# Antibody variants against a YCII-related protein

The starting design was an antibody Fv of 225 residues that found no settled position when modeled with its target, a YCII-related domain-containing protein from Actinomycetes.

Starting design: VH: QVQLQQSGPDVVRPGVSVKISCKGSGYTLNGPPFHWVKQSHAKSLEWIGVIIARFNKIKYNQKFKGKAAITVDKSSSTAYLELARLTSEDSAIYYCASESDDDDAEYWGQGTSVTVSS VL: DIVLTQSPATLSVTPGDSVSLSCRASQTVSVSLHWYQQKSHESPRLLIKYANQLDSGIPSRFSGSGSGTDFTLSINSVETEDFGMYFCQQDFFKQYTFGAGTKLELK

Target: MKHFVVTLEFTGTSMDQEVSAAQAAFAHRLYNKGALVLAGPFGDGEGGMAVLRCDSLEQAEKLYRDSPVIRSGHATFKVREWKVLLGEI

The predicted pose of the binder on its target:
Amino acid sequence: MKHFVVTLEFTGTSMDQEVSAAQAAFAHRLYNKGALVLAGPFGDGEGGMAVLRCDSLEQAEKLYRDSPVIRSGHATFKVREWKVLLGEI
Amino acid sequence: QVQLQQSGPDVVRPGVSVKISCKGSGYTLNGPPFHWVKQSHAKSLEWIGVIIARFNKIKYNQKFKGKAAITVDKSSSTAYLELARLTSEDSAIYYCASESDDDDAEYWGQGTSVTVSS
Amino acid sequence: DIVLTQSPATLSVTPGDSVSLSCRASQTVSVSLHWYQQKSHESPRLLIKYANQLDSGIPSRFSGSGSGTDFTLSINSVETEDFGMYFCQQDFFKQYTFGAGTKLELK
């Protein structure tokens, strides 16, 4: 099982409560299914990060393409494989 | 199409253990999550726990720690619920439920009746 | 634990009536609130996921709304096959809880 870092960058459009709540639910669903290890916003408020547990880059990208903030145009995202050298996740 | 087939009803004496099976089929991925749910005669539903063998994750409802043990056979996509030291309060219908990774679809077994009788 | 309170406990209706069922959470569950139908002698069946997403194969007369703590399941023009129990369920933070249910019955 491989790990992938997803970084989100907000597009600057105002995000209403419905989109924000839907994104939280999306993240919790993935966490409950075991595919999401960590997630949270950056402290500067300009985006966020998640760590995924997937088989491939394609799978990780497909999974996050359905994220509410991505689908609604409130963020863009990039996915990179992360080979964990030190630490426990 | 995913199907969940549970083992048949059990009538058991107090103090023994019972092991219920839930076999999944029609999955395209190994190690789907398996949930167990208890439904008492008052029709209340209580979540017992989940096992996600693909990610080595198990989580129990605190109320069932020490009572329930959830295991899975990854090769057969079969989940098991073992209930220890049974009492009349354990008499219920027990359901398994599973989620597909591909389409967020949710599937339920037919239920297994456990009756604890002296 | 997040407590889900469903109301009313019983709803007696005539086919063709439109009805709303309520589920209130003791704290926010965001949109991680799902609705199930259970007919007599059957397993629960998922109707609505994530507050307002109709599950595959569910008739469009069913709809859901809400977020946070207040959620509603609506049935537009009840049909005879709709009678049974309706449960809400939340899966926010891996602690899964169910409401006690609303019985939809023929008046």

All structures and binding effects were computed, and none was measured experimentally. Each variant was made from and compared with the template, the best design up to that point. Numbering is sequential along each chain, and antibody residues are marked heavy or light.

## 1. Heavy Phe55His and light Phe93Leu

These substitutions, in CDR-H2 and CDR-L3 respectively, were predicted to improve binding greatly. The antibody now took a defined position: heavy His55 lay against target Gly34 and Arg53 and hydrogen-bonded to the Gly34 backbone, while light Leu93 rested on target Tyr31. Histidine offers polar ring atoms that phenylalanine lacks, but neither substitution could be credited alone. This variant became the template.

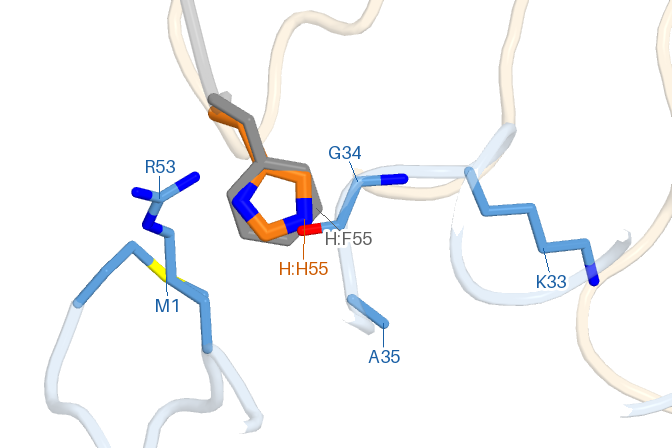
Heavy Phe55His near target Met1, Gly34 and Arg53, with the old side chain gray, the new one orange and target residues blue. Here and below, any dashes link polar atoms that lie close in one sampled model; the discussion ignores those that don't recur across predictions.

## 2. Light Tyr50Glu

Predicted affinity was lower with glutamate at this CDR-L2 position. The tyrosine had covered Ala25 and Arg29 on a target helix; glutamate formed a salt bridge with Arg29 but left Ala25. Despite new hydrogen bonds to target His28, contacts were lost elsewhere, including the salt bridge from heavy Asp104 to Arg29. The new acid may simply have competed with an existing one.

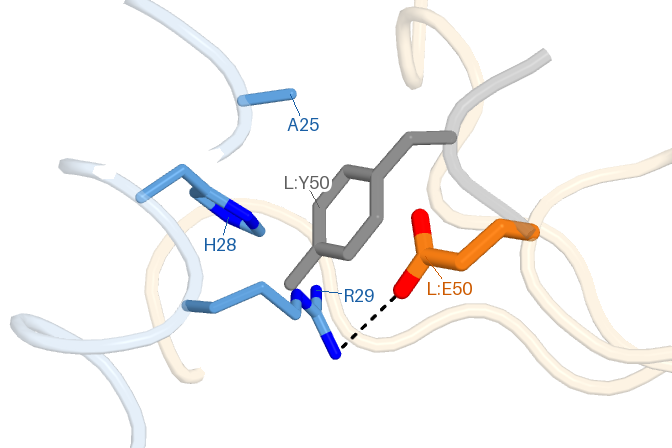
Light Tyr50Glu with target Ala25, His28 and Arg29.

## 3. Heavy Asp101Thr

Threonine in CDR-H3 brought a large predicted loss. The aspartate had only grazed target Lys33, yet the variant could no longer be placed reliably. Negative charge near that lysine may have mattered even without close contact.

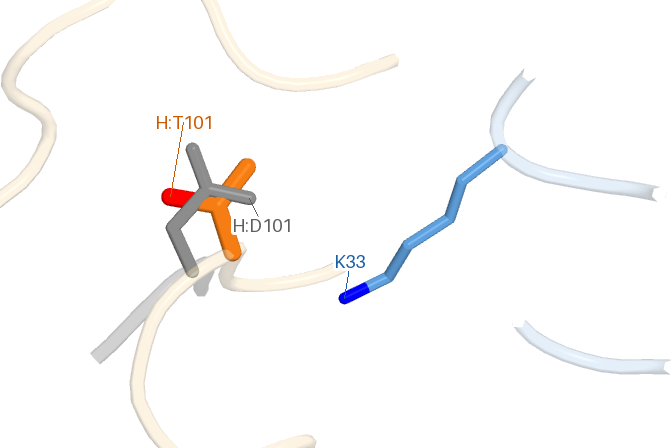
Heavy Asp101Thr, overlaid on the template's pose, beside target Lys33.

## 4. Light Ser30Asn

This CDR-L1 substitution was computed to be strongly unfavorable. Serine had made marginal contact with target His28, and with asparagine the complex had no dependable arrangement. So faint an original contact did not explain the size of the effect.

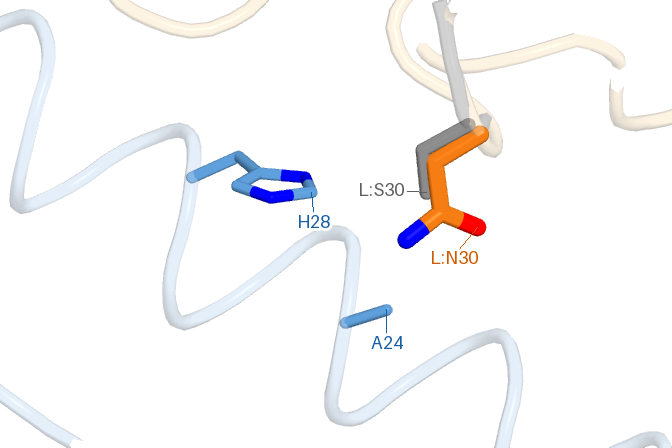
Light Ser30Asn near target Ala24 and His28.

## 5. Light Ser30Ala and light Tyr96Arg

Together, these changes in CDR-L1 and CDR-L3 were predicted to impair binding severely. Light Ser30 and Tyr96 had only brushed target His28 and Asn32, respectively, but the antibody's placement became uncertain. Arginine may have been unwelcome near the target's basic residues, although its effect was not isolated.

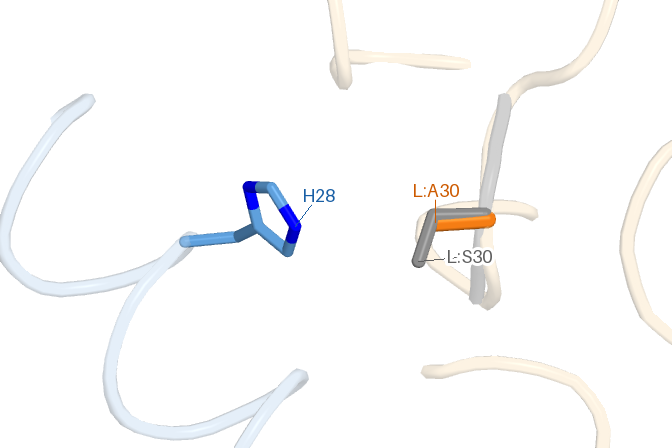
Light Ser30Ala, superimposed on the template's pose, with target His28.

## 6. Heavy Pro33Tyr

Replacing this CDR-H1 proline with tyrosine gave a predicted loss. Tyrosine kept the proline's contact with target Lys33 and added a hydrogen bond to its backbone, while heavy His55 reached target Met1. The added contacts did not account for the result; proline's rigid ring may have helped shape the loop.

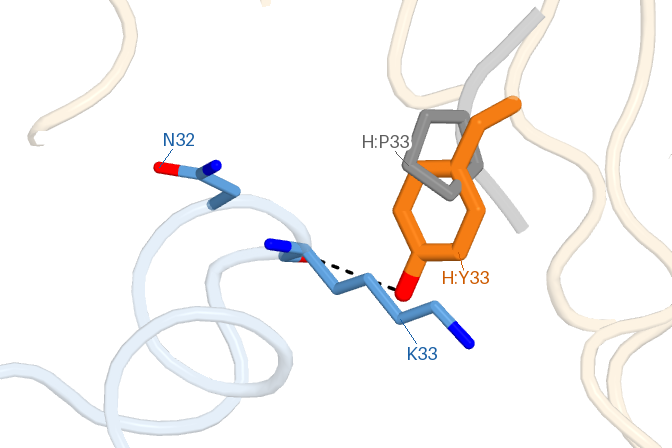
Heavy Pro33Tyr beside target Asn32 and Lys33.

## 7. Light Leu93Val

With valine in CDR-L3, predicted affinity was much lower. Leucine had leaned on target Tyr31, whereas the variant had no clear binding mode. Valine is also hydrophobic, but it is shorter and branches nearer the backbone, so it may have failed to reach the ring.

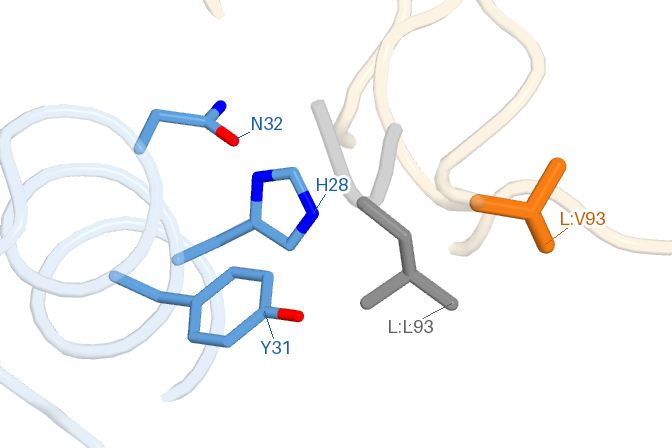
Light Leu93Val with target His28, Tyr31 and Asn32.

## 8. Light Phe92Gly

Removing this CDR-L3 side chain was computed to be highly unfavorable. Phenylalanine had packed against target His28, which glycine scarcely reached. Light Lys94 also lost its contacts with target Tyr31 and Asn32, although light Tyr96 gained a hydrogen bond to Asn32. Glycine's flexibility plausibly loosened the surrounding loop.

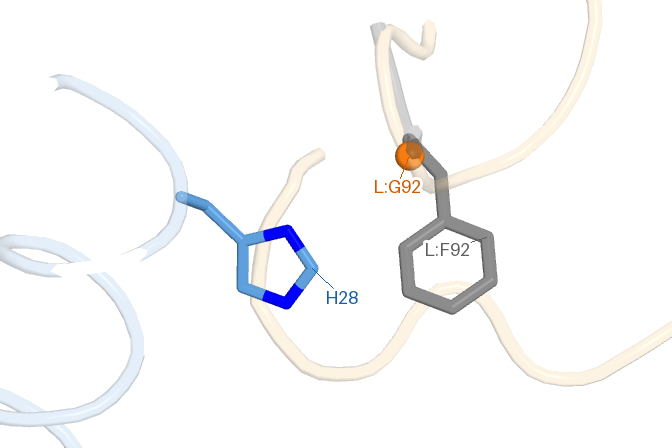
Light Phe92Gly next to target His28.

## 9. Light Ser32Thr

A large predicted loss followed this conservative CDR-L1 substitution. Serine had sat at the fringe of target His28, and the threonine variant lacked a reliable position. The extra methyl group may have crowded the loop, though the contacts did not establish a cause.

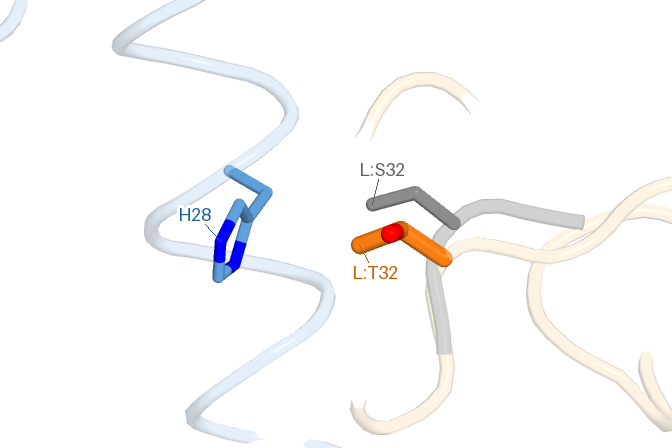
Light Ser32Thr and target His28.

## 10. Light Ser30Asp

Aspartate at this CDR-L1 position was predicted to improve binding. Where serine had hardly met target His28, aspartate lay against it and formed a hydrogen bond. Since the similarly sized asparagine had fared poorly, the negative charge was probably what suited the histidine. The substitution was carried into the template.

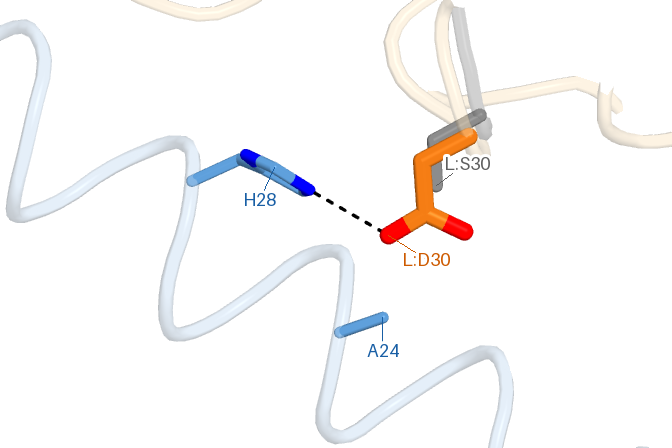
Light Ser30Asp near target Ala24 and His28.

## 11. Heavy Arg54Ser and heavy Asp104Gln

Predicted affinity was essentially unchanged by this pair in CDR-H2 and CDR-H3. Serine gave up the arginine's salt bridge with target Asp55 and most of its contact with target Met1. Glutamine kept none of the aspartate's hold on target Arg29 and Lys33. However, heavy Asp103 now paired with Lys33 and heavy His55 met Met1, which may have compensated. The template was retained.

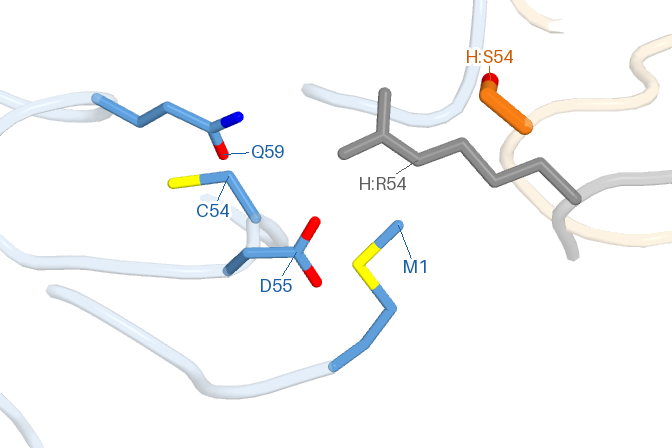
Heavy Arg54Ser with target Met1, Cys54, Asp55 and Gln59.

## 12. Heavy Pro33Ala and light Ser32Gly

Trimming these residues in CDR-H1 and CDR-L1 was predicted to impair binding sharply. The proline's packing against target Lys33 and the serine's faint contact with target His28 disappeared, and heavy Arg54 came away from target Met1. Both substitutions allow more backbone freedom, and either could have been responsible.

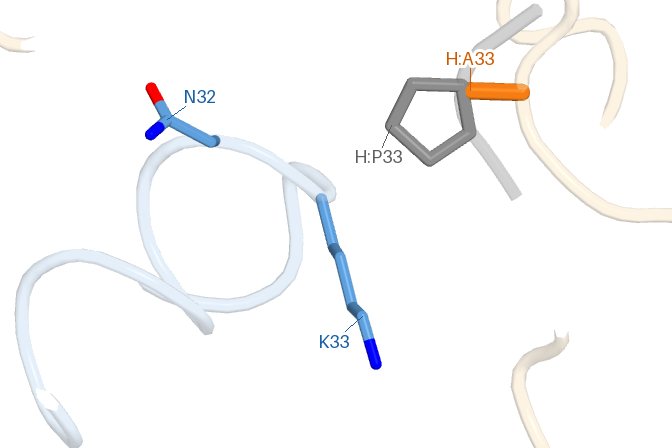
Heavy Pro33Ala beside target Asn32 and Lys33.

## 13. Heavy Arg54Thr and light Asp91Tyr

This combination in CDR-H2 and CDR-L3 produced a large predicted loss. Heavy Thr54 lacked the salt bridge to target Asp55 and only skimmed target Met1, though heavy Ile52 and His55 gained contacts. Light Tyr91 pressed against target Asn32 without the aspartate's hydrogen bonds. Light Leu93 and Lys94 both left target Tyr31, and Lys94 lost its backbone hydrogen bond to Asn32.

Because losing heavy Arg54 had been tolerated in variant 11, the bulky tyrosine was the likelier cause, but it was not tested alone.

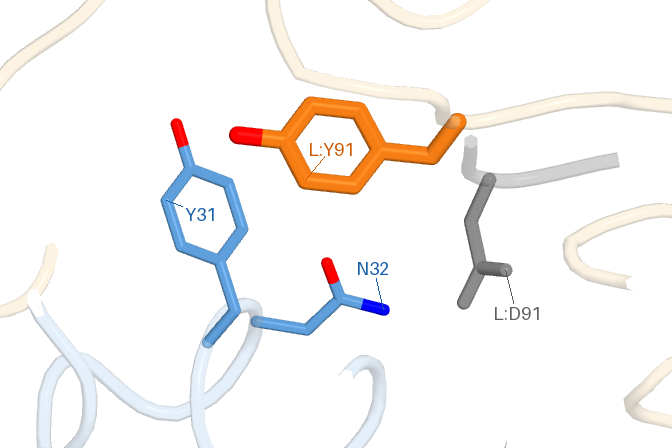
Light Asp91Tyr with target Tyr31 and Asn32.

## 14. Light Tyr50Ala

Alanine in CDR-L2 was computed to be unfavorable. It kept only a trace of the tyrosine's contact with target Ala25 and none with target Arg29. Taken with the glutamate result, this suggested that a broad ring was useful for spanning adjacent turns of the helix.

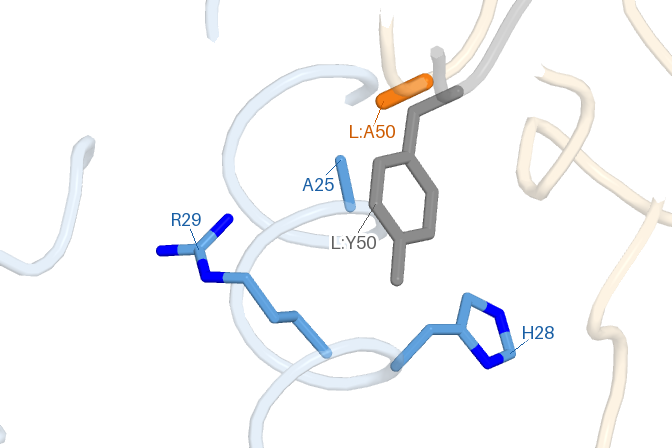
Light Tyr50Ala near target Ala25, His28 and Arg29.

## 15. Heavy Asp104Gly and light Gln53Pro

Predicted affinity was lower after these CDR-H3 and CDR-L2 substitutions. Glycine lost the aspartate's salt bridges with target Arg29 and Lys33, and proline lost the glutamine's glancing contacts with target Ala22 and Ala25. Unlike in variant 11, no replacement salt bridge appeared, although altered loop geometry at either site could also have contributed.

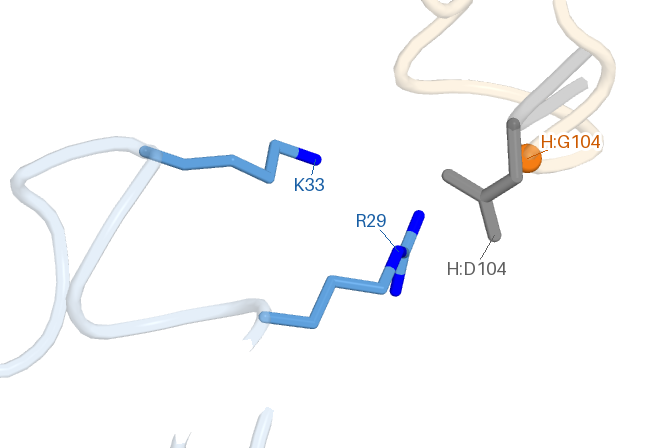
Heavy Asp104Gly with target Arg29 and Lys33.

## 16. Light Asp91Ser

Serine at this CDR-L3 position gave a predicted gain. The backbone hydrogen bond to target Asn32 remained while the side-chain bond vanished, so the contacts alone did not explain it. A small neutral residue may have avoided both the cost of burying a charge and the bulk of tyrosine. This variant became the template.

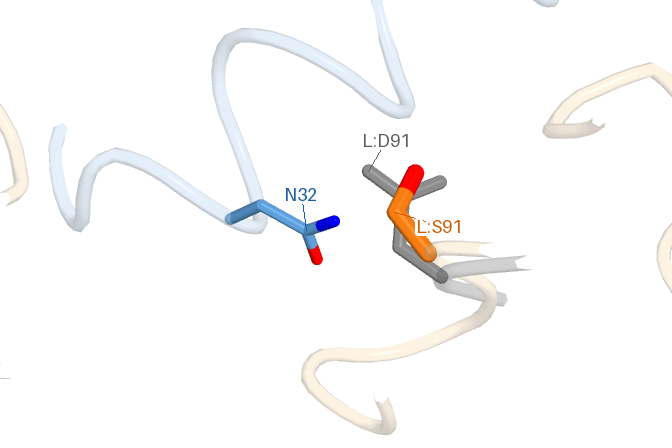
Light Asp91Ser next to target Asn32.

## 17. Heavy Asp101Glu

Lengthening this CDR-H3 acid left predicted binding about the same. In the current template, aspartate formed a salt bridge with target Lys33, whereas glutamate made no lasting contact. Set beside the threonine result on an earlier template, this suggested that nearby negative charge mattered more than the exact pairing. The substitution was not kept.

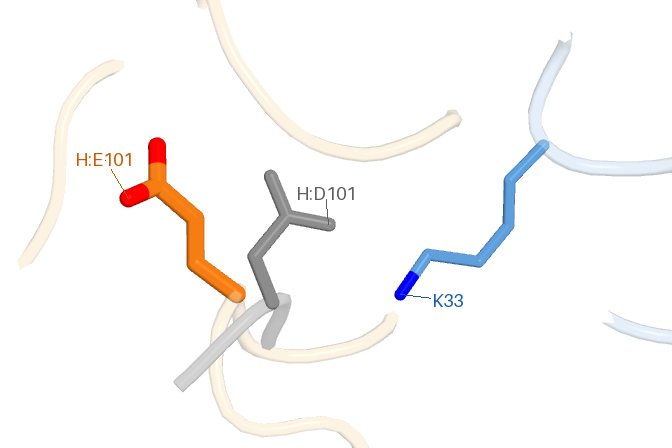
Heavy Asp101Glu beside target Lys33.

## The final design and what the target favored

Variant 16 was the best overall, with far higher predicted affinity than the start and a confidently modeled interface. It carried heavy Phe55His and light Ser30Asp, Asp91Ser and Phe93Leu.

Final design: VH: QVQLQQSGPDVVRPGVSVKISCKGSGYTLNGPPFHWVKQSHAKSLEWIGVIIARHNKIKYNQKFKGKAAITVDKSSSTAYLELARLTSEDSAIYYCASESDDDDAEYWGQGTSVTVSS VL: DIVLTQSPATLSVTPGDSVSLSCRASQTVDVSLHWYQQKSHESPRLLIKYANQLDSGIPSRFSGSGSGTDFTLSINSVETEDFGMYFCQQSFLKQYTFGAGTKLELK

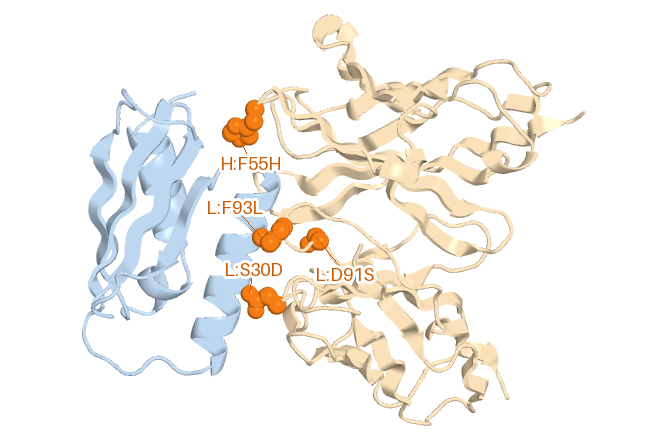
The whole final complex, with the target pale blue, the antibody pale orange and side chains that differ from the start as orange spheres.

The predictions favored a light chain fitted along the target helix from Ala24 to Asn32. Aromatic light Tyr50 spanned target Ala25 and Arg29, acidic light Asp30 and aromatic Phe92 engaged target His28, and light Leu93 supplied the hydrophobic reach to target Tyr31. Target Asn32 was held by backbone hydrogen bonds from light Ser91 and Lys94, with a small neutral side chain preferred at position 91.

On the heavy chain, the favored design placed the acids Glu99, Asp101 and Asp104 around target Lys33, with Asp104 also reaching target Arg29, although individual salt bridges appeared replaceable. Heavy Pro33 and Ile52 packed against the same lysine. Heavy His55, introduced together with light Leu93, bonded to the backbone of target Gly34.

The predictions argued against stripping the light-chain rings, shortening light Leu93, enlarging light Ser32, replacing heavy Pro33 or neutralizing heavy Asp101, and probably against bulk at light position 91. An added hydrogen bond or salt bridge was no assurance of a predicted gain.